A phenylalanine in a loop of the target, an archaeal MoaF-like domain-containing protein, offers a nanobody an aromatic ring to gather around. Beside it lie strands carrying aromatic, aliphatic and charged side chains. All structures and binding outcomes here are computational predictions, not experimental measurements.

Target sequence: MRDFVGTTFEHEWTEGAYTGVIYRVEFISDTMLRWTGIAGFAKGRSDIQKYTLQKINDTISQFSWLANDGLSVIITYNFVTMRSFGVISTKTEQHVLRGSLRKLNSQ

Starting nanobody sequence: QVQLQESGGGLVQAGESLRLSCAASGGISSIFAMGWFRQAPGKEREFVASINVADGSTYAMDFVKGRFTISRDNSKNTLYLQMNSLKPEDTAVYYCAAAVSSGSGSSPIFLIYWGQGTQVTVSS

Predicted complex (target, then binder):
Amino acid sequence: MRDFVGTTFEHEWTEGAYTGVIYRVEFISDTMLRWTGIAGFAKGRSDIQKYTLQKINDTISQFSWLANDGLSVIITYNFVTMRSFGVISTKTEQHVLRGSLRKLNSQ
Amino acid sequence: QVQLQESGGGLVQAGESLRLSCAASGGISSIFAMGWFRQAPGKEREFVASINVADGSTYAMDFVKGRFTISRDNSKNTLYLQMNSLKPEDTAVYYCAAAVSSGSGSSPIFLIYWGQGTQVTVSS
């Protein structure tokens, strides 16, 4: 999906330390997303996150950023299978996450 | 640093109940959610249930719905897991977890602090 900008997804982490966390994720641009936590640890939280985009191919894109306190976040979406993969790293730990996507709307 | 101490684990028979406790200390004003995870021998740690600190809303995985209830006492900064109708497959080390926000951060991803774990063993 080359044109995911303007699209909103529901994203659920289904495996790993963040299991049960669900977001509504809106891709505002190829550098900015808006997220809203709708279940799990993130419920009731929302913000705009700046990200670095790396297109792997026409169906797979990677989104990454550094969070506060030095967390490294790398998230990969497969827009054909509607699966997600995450690597979350701290100074002392690494968490491998897997999830699923559901397309909601596009502009 | 957030510190978490679990208690209340033990050996019980199938069908019995246990109540787990988790006392939180150090940096507790930054905690926005708490939860329980468990790890059975030879398996990966899995999420059980969570509670949001601000509004008290809860979320639990389907495999424990109707049997386990998560709750929190705000005045004591203590998280609970009431575990009813226990089955042998509930045998695991149970970990308390706290999700911490660094204030004005914009990331959907946050730090998680873990307790030491408490053993729950359910015999048939």
């Amino acid at each position: 999906m080359r044109d995911f900008v303007g699209t909103t997804f529901e994203h659920e982490w289904t495996e790993g330390a963040y299991t049960g966390v669900i977001y509504r994720v809106e891709f505002i641009s190829d550098t900015m997303l808006r997220w809203t936590g709708i279940a799990g640890f993130a419920k009731g939280r929302s913000d705009i996150q700046k990200y670095t985009l790396q297109k792997i191919n026409d169906t797979i894109s990677q989104f990454s950023w550094l969070a506060n306190d030095g967390l490294s976040v790398i998230i990969t979406y497969n827009f054909v299978t509607m699966r997600s993969f995450g690597v979350i790293s701290t100074k002392t730990e690494q968490h491998v996450l897997r999830g699923s996507l559901r397309k909601l709307n596009s502009q | 640093q957030v510190q978490l101490q679990e208690s209340g684990g033990g050996l019980v028979q199938a069908g019995e109940s246990l109540r787990l406790s988790c006392a939180a200390s150090g940096g507790i004003s930054s905690i926005f959610a708490m939860g329980w995870f468990r790890q059975a021998p030879g398996k990966e740690r899995e999420f059980v249930a969570s509670i949001n600190v601000a509004d008290g809303s809860t979320y639990a995985m389907d495999f424990v719905k109707g049997r386990f209830t998560i709750s929190r006492d705000n005045s004591k900064n203590t998280l609970y897991l009431q575990m009813n109708s226990l089955k042998p497959e509930d045998t695991a080390v149970y970990y308390c977890a706290a999700a911490v926000s660094s204030g004005s951060g914009s990331s959907p991803i946050f730090l998680i602090y873990w307790g030491q774990g408490t053993q729950v063993t359910v015999s048939s």

Residues are numbered sequentially along each chain, without an antibody numbering scheme. In the starting model, the nanobody's F32, A33, F37, S50, A99, F110 and I112 surrounded that phenylalanine, target F41, while CDR3 reached across the strands. Each mutant was compared with the parent, the best design up to that point.

The first mutant combined S101R, F110Y and L111R in CDR3 and ranked about level with the parent. R101 replaced a hydrogen bond to target R45 with a nearby like charge. Y110 preserved the contacts with target Y18 and F41, and R111 traded target L71 for T90.

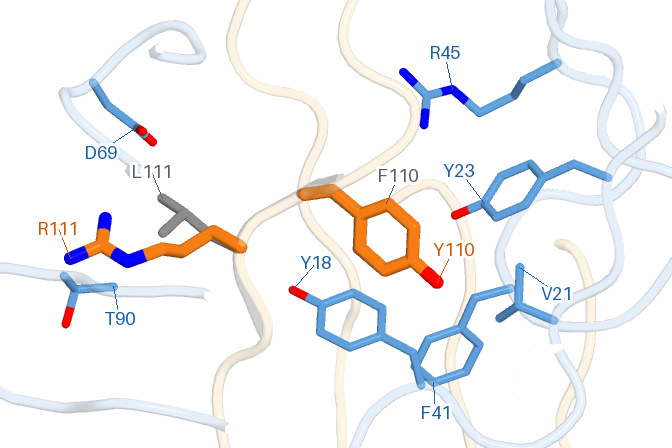
F110Y and L111R near target Y18, F41 and T90, with old side chains gray, new ones orange and target residues blue. Here and below, any dashes link polar atoms that lie close in one sampled model; the text goes by what most predictions agree on, which may be fewer bonds.

P108S, also in CDR3, ranked lower. The proline had nestled among target Y23, W35, Q49 and W65, its backbone hydrogen-bonded to Y23. Serine kept only W35, and several neighboring hydrogen bonds disappeared, suggesting that the ring helped seat this arrangement of the loop.

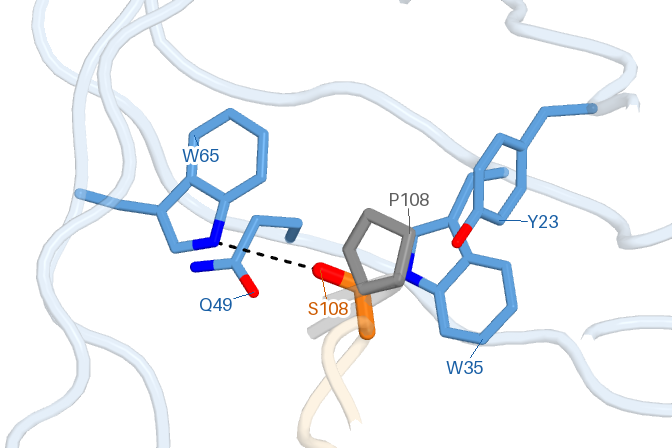
P108S with target Y23, W35, Q49 and W65.

L111K left the modelled interaction essentially unchanged. Leucine had rested against target L71, whereas lysine only grazed L71 and T90. That hydrophobic contact apparently mattered little in this pose.

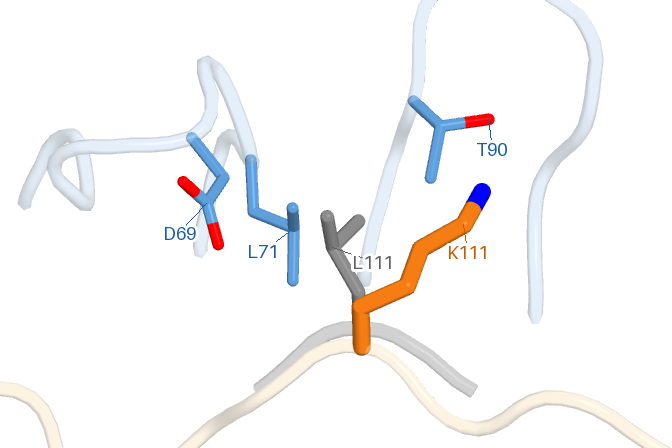
L111K beside target D69, L71 and T90.

S50E in CDR2 was strongly disfavored by the calculation. Serine had lain against target F41, and the mutant could not be placed reliably. A carboxylate may be costly to bury beside that ring.

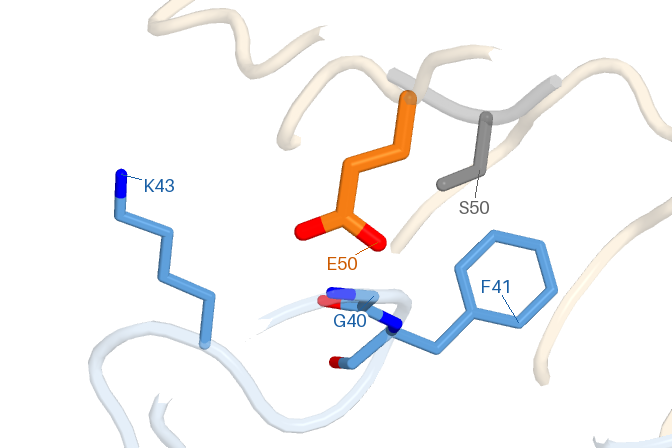
S50E near target G40, F41 and K43.

With S102L and I112S in CDR3, the modelled interface deteriorated sharply, and no trustworthy pose emerged. The nanobody's S102 had only skimmed target N68 and D69, while I112 had covered Y18 and F41. Losing that cover might have hurt, but the substitutions were not separated.

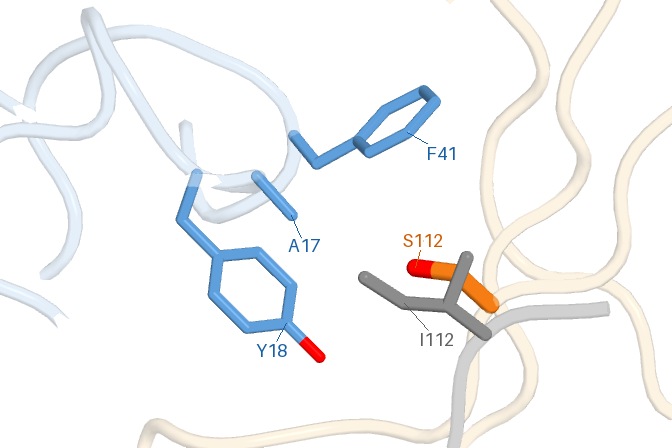
I112S beside target A17, Y18 and F41.

P108G, L111P and I112S together ranked higher, and this mutant became the parent. The pose shifted: G108 largely left the proline's aromatic pocket, P111 took over contact with target Y18 and F41, and S112 hydrogen-bonded to target D69. In the nanobody framework, F37 reached target Y18, F47 reached F41, and R45 formed a salt bridge with target E93. Serine at 112 was thus acceptable in a rearranged interface, although no single substitution could claim the gain.

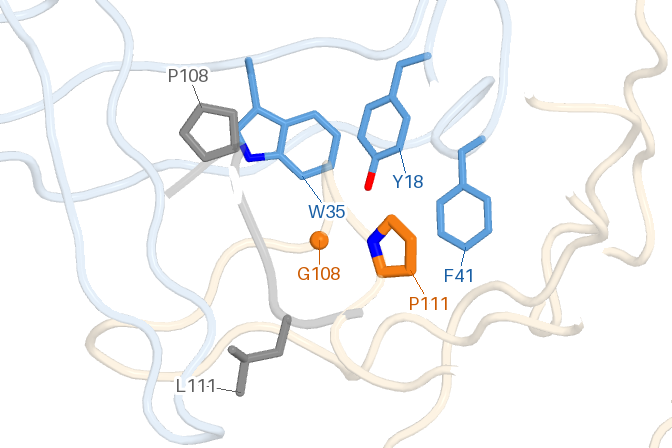
P108G and L111P with target Y18, W35 and F41, the old binder laid onto the new pose.

The pair S50Y and S102L was expected to give a weaker binder. Y50 lay against target G40 and F41 but lost serine's hydrogen bond to the G40 backbone. L102 gained contacts with target N68 and D69, while the nanobody's F47, Y59 and V100 each gave up a contact.

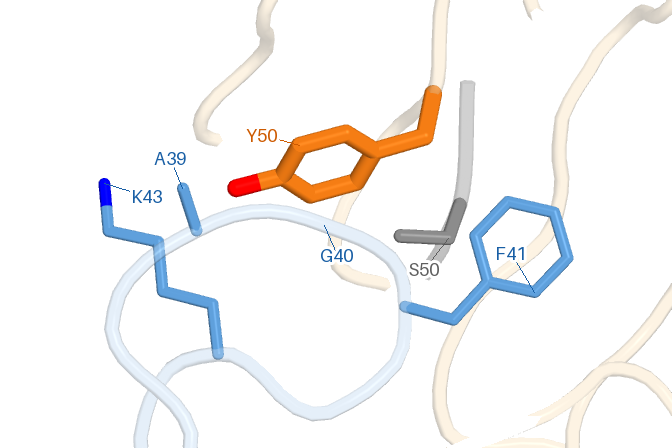
S50Y among target A39, G40, F41 and K43.

A mutant carrying Y59L, A98F and S106I ranked far lower. In CDR2, Y59 had spanned target A39, G40 and K43, but leucine reached only G40. In CDR3, F98 remained marginal to target F41, and I106 settled against W35, Q49 and W65. Those gains evidently did not offset the other changes, which included the nanobody's F110 leaving target I75.

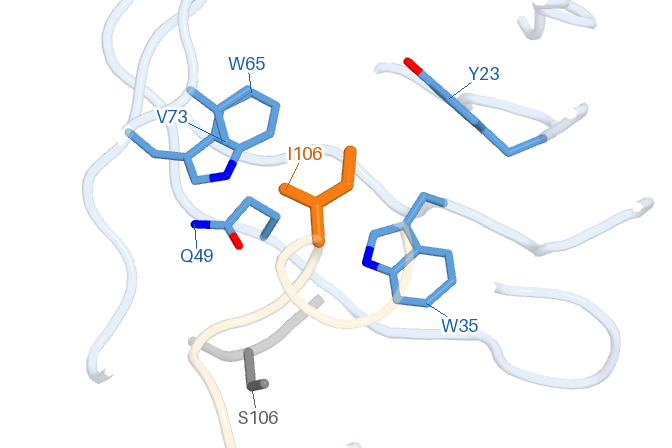
S106I near target W35, Q49 and W65, the old binder laid onto the new pose.

S50Y on its own was disfavored by the calculation. Tyrosine touched target G40, F41 and K43, and exchanged the hydrogen bond to the G40 backbone for one to the K43 backbone. The nanobody's F110 again lost target I75, so in this parent the larger ring may have disturbed packing elsewhere.

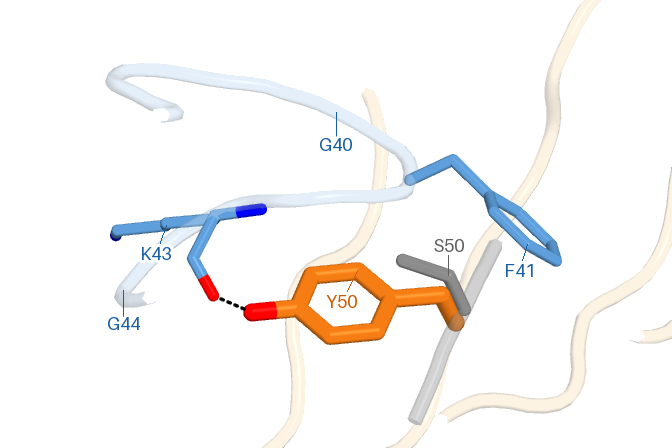
S50Y with target G40, F41, K43 and G44.

P111H made the modelled interaction much weaker. Proline had fitted against target Y18 and F41, and histidine yielded no dependable pose. The shifted interface seemed to have little tolerance for a larger, polar side chain there.

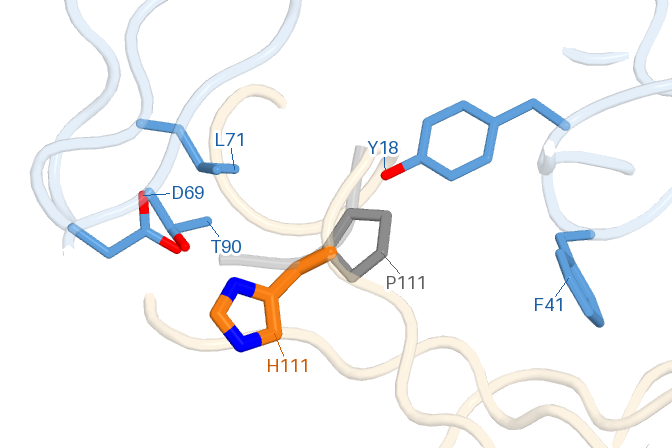
P111H near target Y18, F41 and L71.

Combining P111R with S112V produced a lower-ranking mutant. Arginine only brushed target Y18 and T90, while V112 took over Y18 and F41 in place of serine's hydrogen bond to D69. The pose moved again, and the framework lost its new aromatic contacts and its salt bridge to target E93.

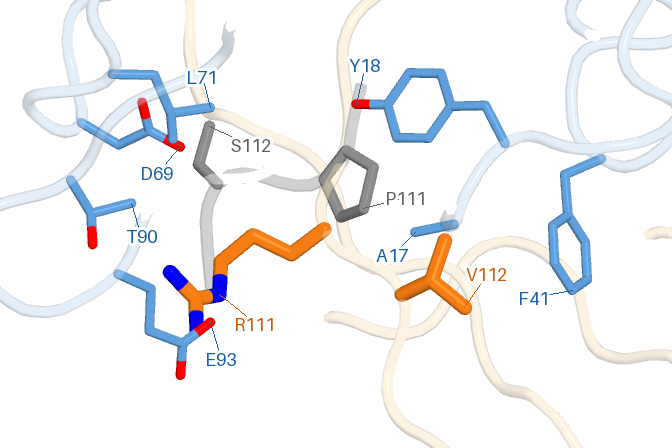
P111R and S112V with target Y18, F41, D69 and T90.

The modelled interface deteriorated with Y59V. Valine retained target K43 but lost A39 and G40, probably because it was too short to lie along the loop as tyrosine had.

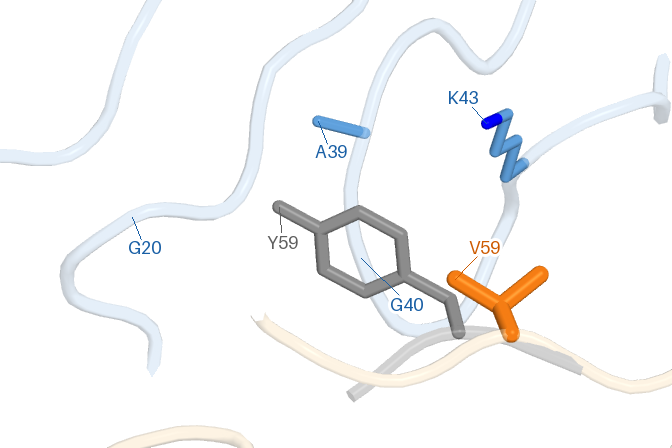
Y59V beside target A39, G40 and K43.

G35K, S104T and P111V together were heavily disfavored, leaving no credible pose. In the parent, G35 of CDR1 had sat at the fringe of target F41, S104 had lacked a steady partner, and P111 had met target Y18 and F41. A lysine at 35 could have crowded the interface, though this mutant could not establish that.

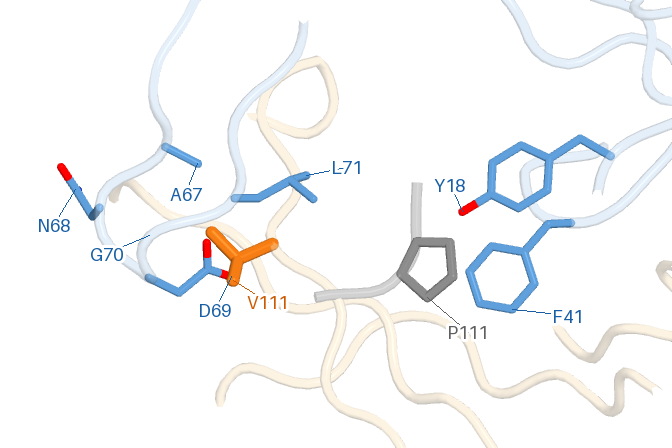
P111V near target Y18 and F41, the mutant laid onto the parent's pose.

Y59W with A97L was expected to be a much weaker binder, and its placement was uncertain. Both substitutions added bulk, one along target A39, G40 and K43, the other where alanine had scarcely met F41. Either could have spoiled the fit.

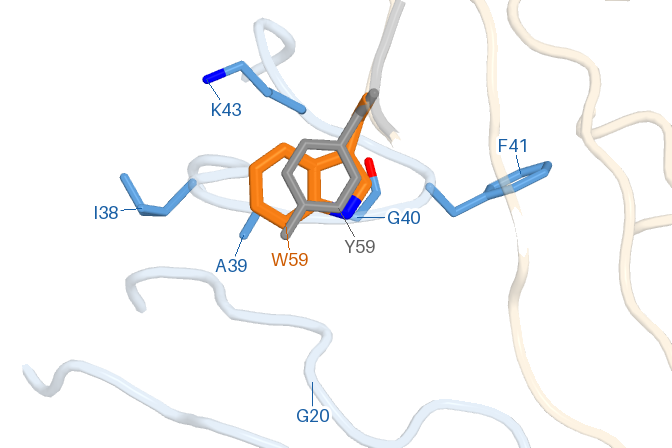
Y59W near target A39, G40 and K43, the mutant laid onto the parent's pose.

P111V alone was favored by the calculation and was carried forward. Valine kept the contacts with target Y18 and F41 and added a backbone hydrogen bond to Y18. Unlike proline, valine has a backbone NH to donate, and it remains compact and nonpolar, which plausibly explains the gain. The earlier triple mutant's low rank therefore probably arose from G35K, S104T or the combination.

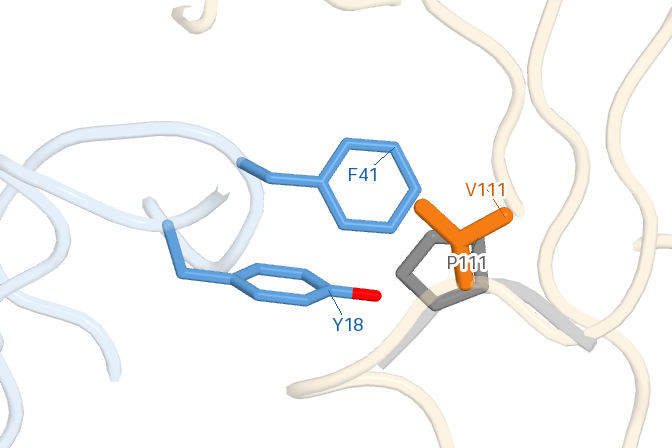
P111V against target Y18 and F41.

The CDR3 substitutions A99P, S101T and S104P ranked far below this parent and gave no reliable complex. A99 had contacted target F41, while the serines had only grazed target N68 and Q49. The added prolines may have restricted the loop's backbone.

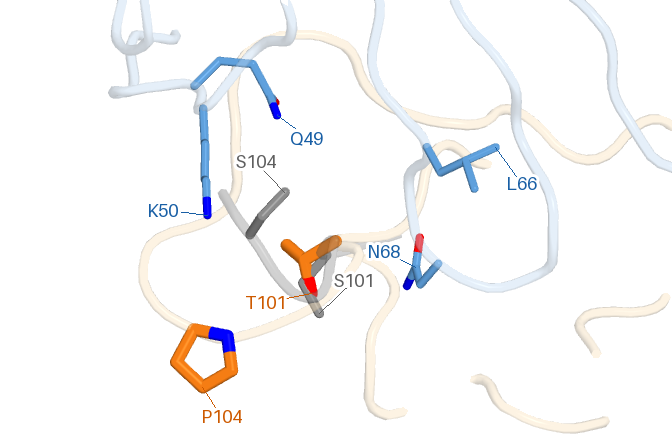
S104P and S101T near target Q49 and N68, the mutant laid onto the parent's pose.

The modelled interaction became much weaker with G105R and G108S. R105 found no stable partner, and S108 touched target W35 but lost glycine's backbone hydrogen bond to target R45. The nanobody's own R45 also left target A17. Glycine at one or both positions may permit a turn that other residues make less easily.

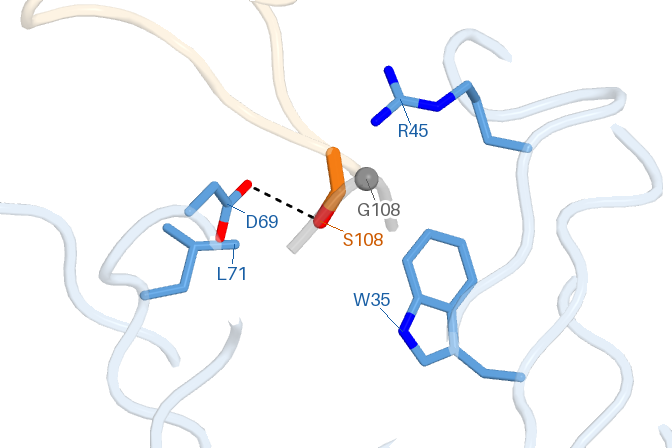
G108S with target W35 and R45.

S102R with S107I was strongly disfavored. Both serines had been peripheral. R102 gained a salt bridge to target D69 and a backbone hydrogen bond to N68, while I107 only skirted target W35, R45 and D47. The nanobody's Y113 lost target D69, but the contacts do not explain so large a drop.

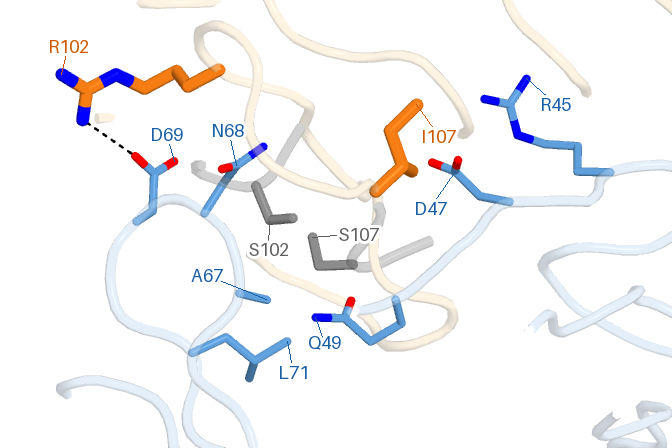
S107I and S102R near target R45, D47, N68 and D69.

F32I in CDR1, paired with S50Y, was expected to give a stronger binder and became the parent. Isoleucine largely withdrew from target R45, against which phenylalanine had rested. Y50 kept serine's contact with target F41, added K43, and hydrogen-bonded to both the K43 backbone and target R45. Since S50Y had ranked lower in an earlier parent, the smaller residue at 32, the valine at 111 or both may have helped accommodate it.

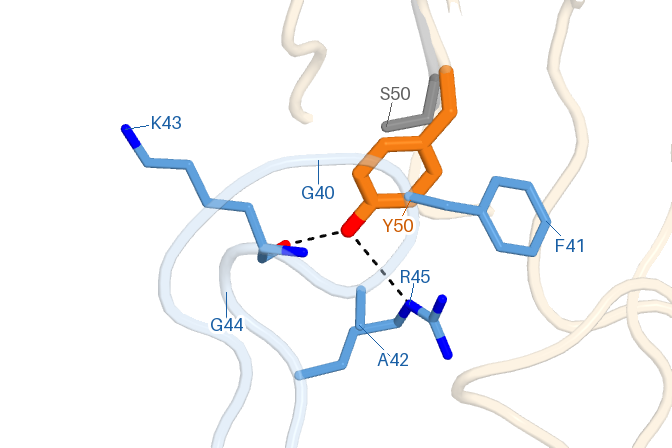
S50Y with target F41, K43 and R45.

That mutant was the best design overall. It carried F32I, S50Y, P108G, L111V and I112S, ranked far higher than the starting nanobody, and had a confidently predicted interface.

Final nanobody sequence: QVQLQESGGGLVQAGESLRLSCAASGGISSIIAMGWFRQAPGKEREFVAYINVADGSTYAMDFVKGRFTISRDNSKNTLYLQMNSLKPEDTAVYYCAAAVSSGSGSSGIFVSYWGQGTQVTVSS

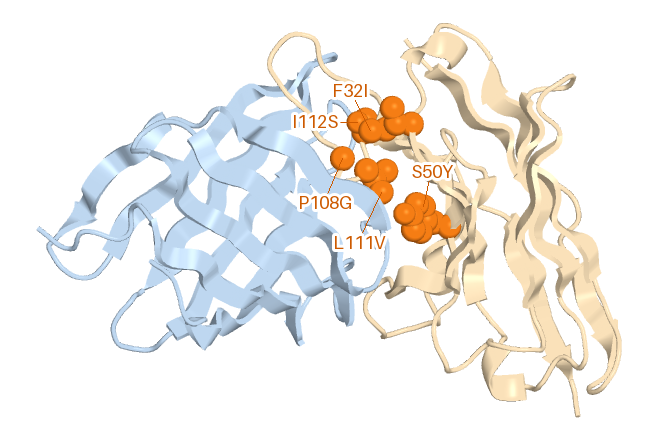
The whole final complex, with the target pale blue, the nanobody pale orange and side chains that differ from the start as orange spheres.

For this target, the predictions favor enclosing F41 and Y18 with aromatic and compact nonpolar side chains. The nanobody's F37, F47, A99 and V111 did this, with valine also supplying a backbone hydrogen bond. Its aromatic F110 covered target W13, Y18, V73, I75 and I88, while I109 met Y23 and W35. Along the target's F41 loop, the predictions favor tyrosine at nanobody position 59, and at 50 only in the company of I32 and V111. Polar contacts completed the interface, from nanobody R45 to target E93, S106 to D47, Y113 to D69 and the G108 backbone to target R45.

The predictions argue against glutamate at 50, a short side chain at 59 and, in the shifted pose, large polar residues at 111. Combinations that added bulk at 35, 97 or 98, put prolines at 99 and 104, or replaced both glycines at 105 and 108 were also disfavored, although individual blame remained unresolved.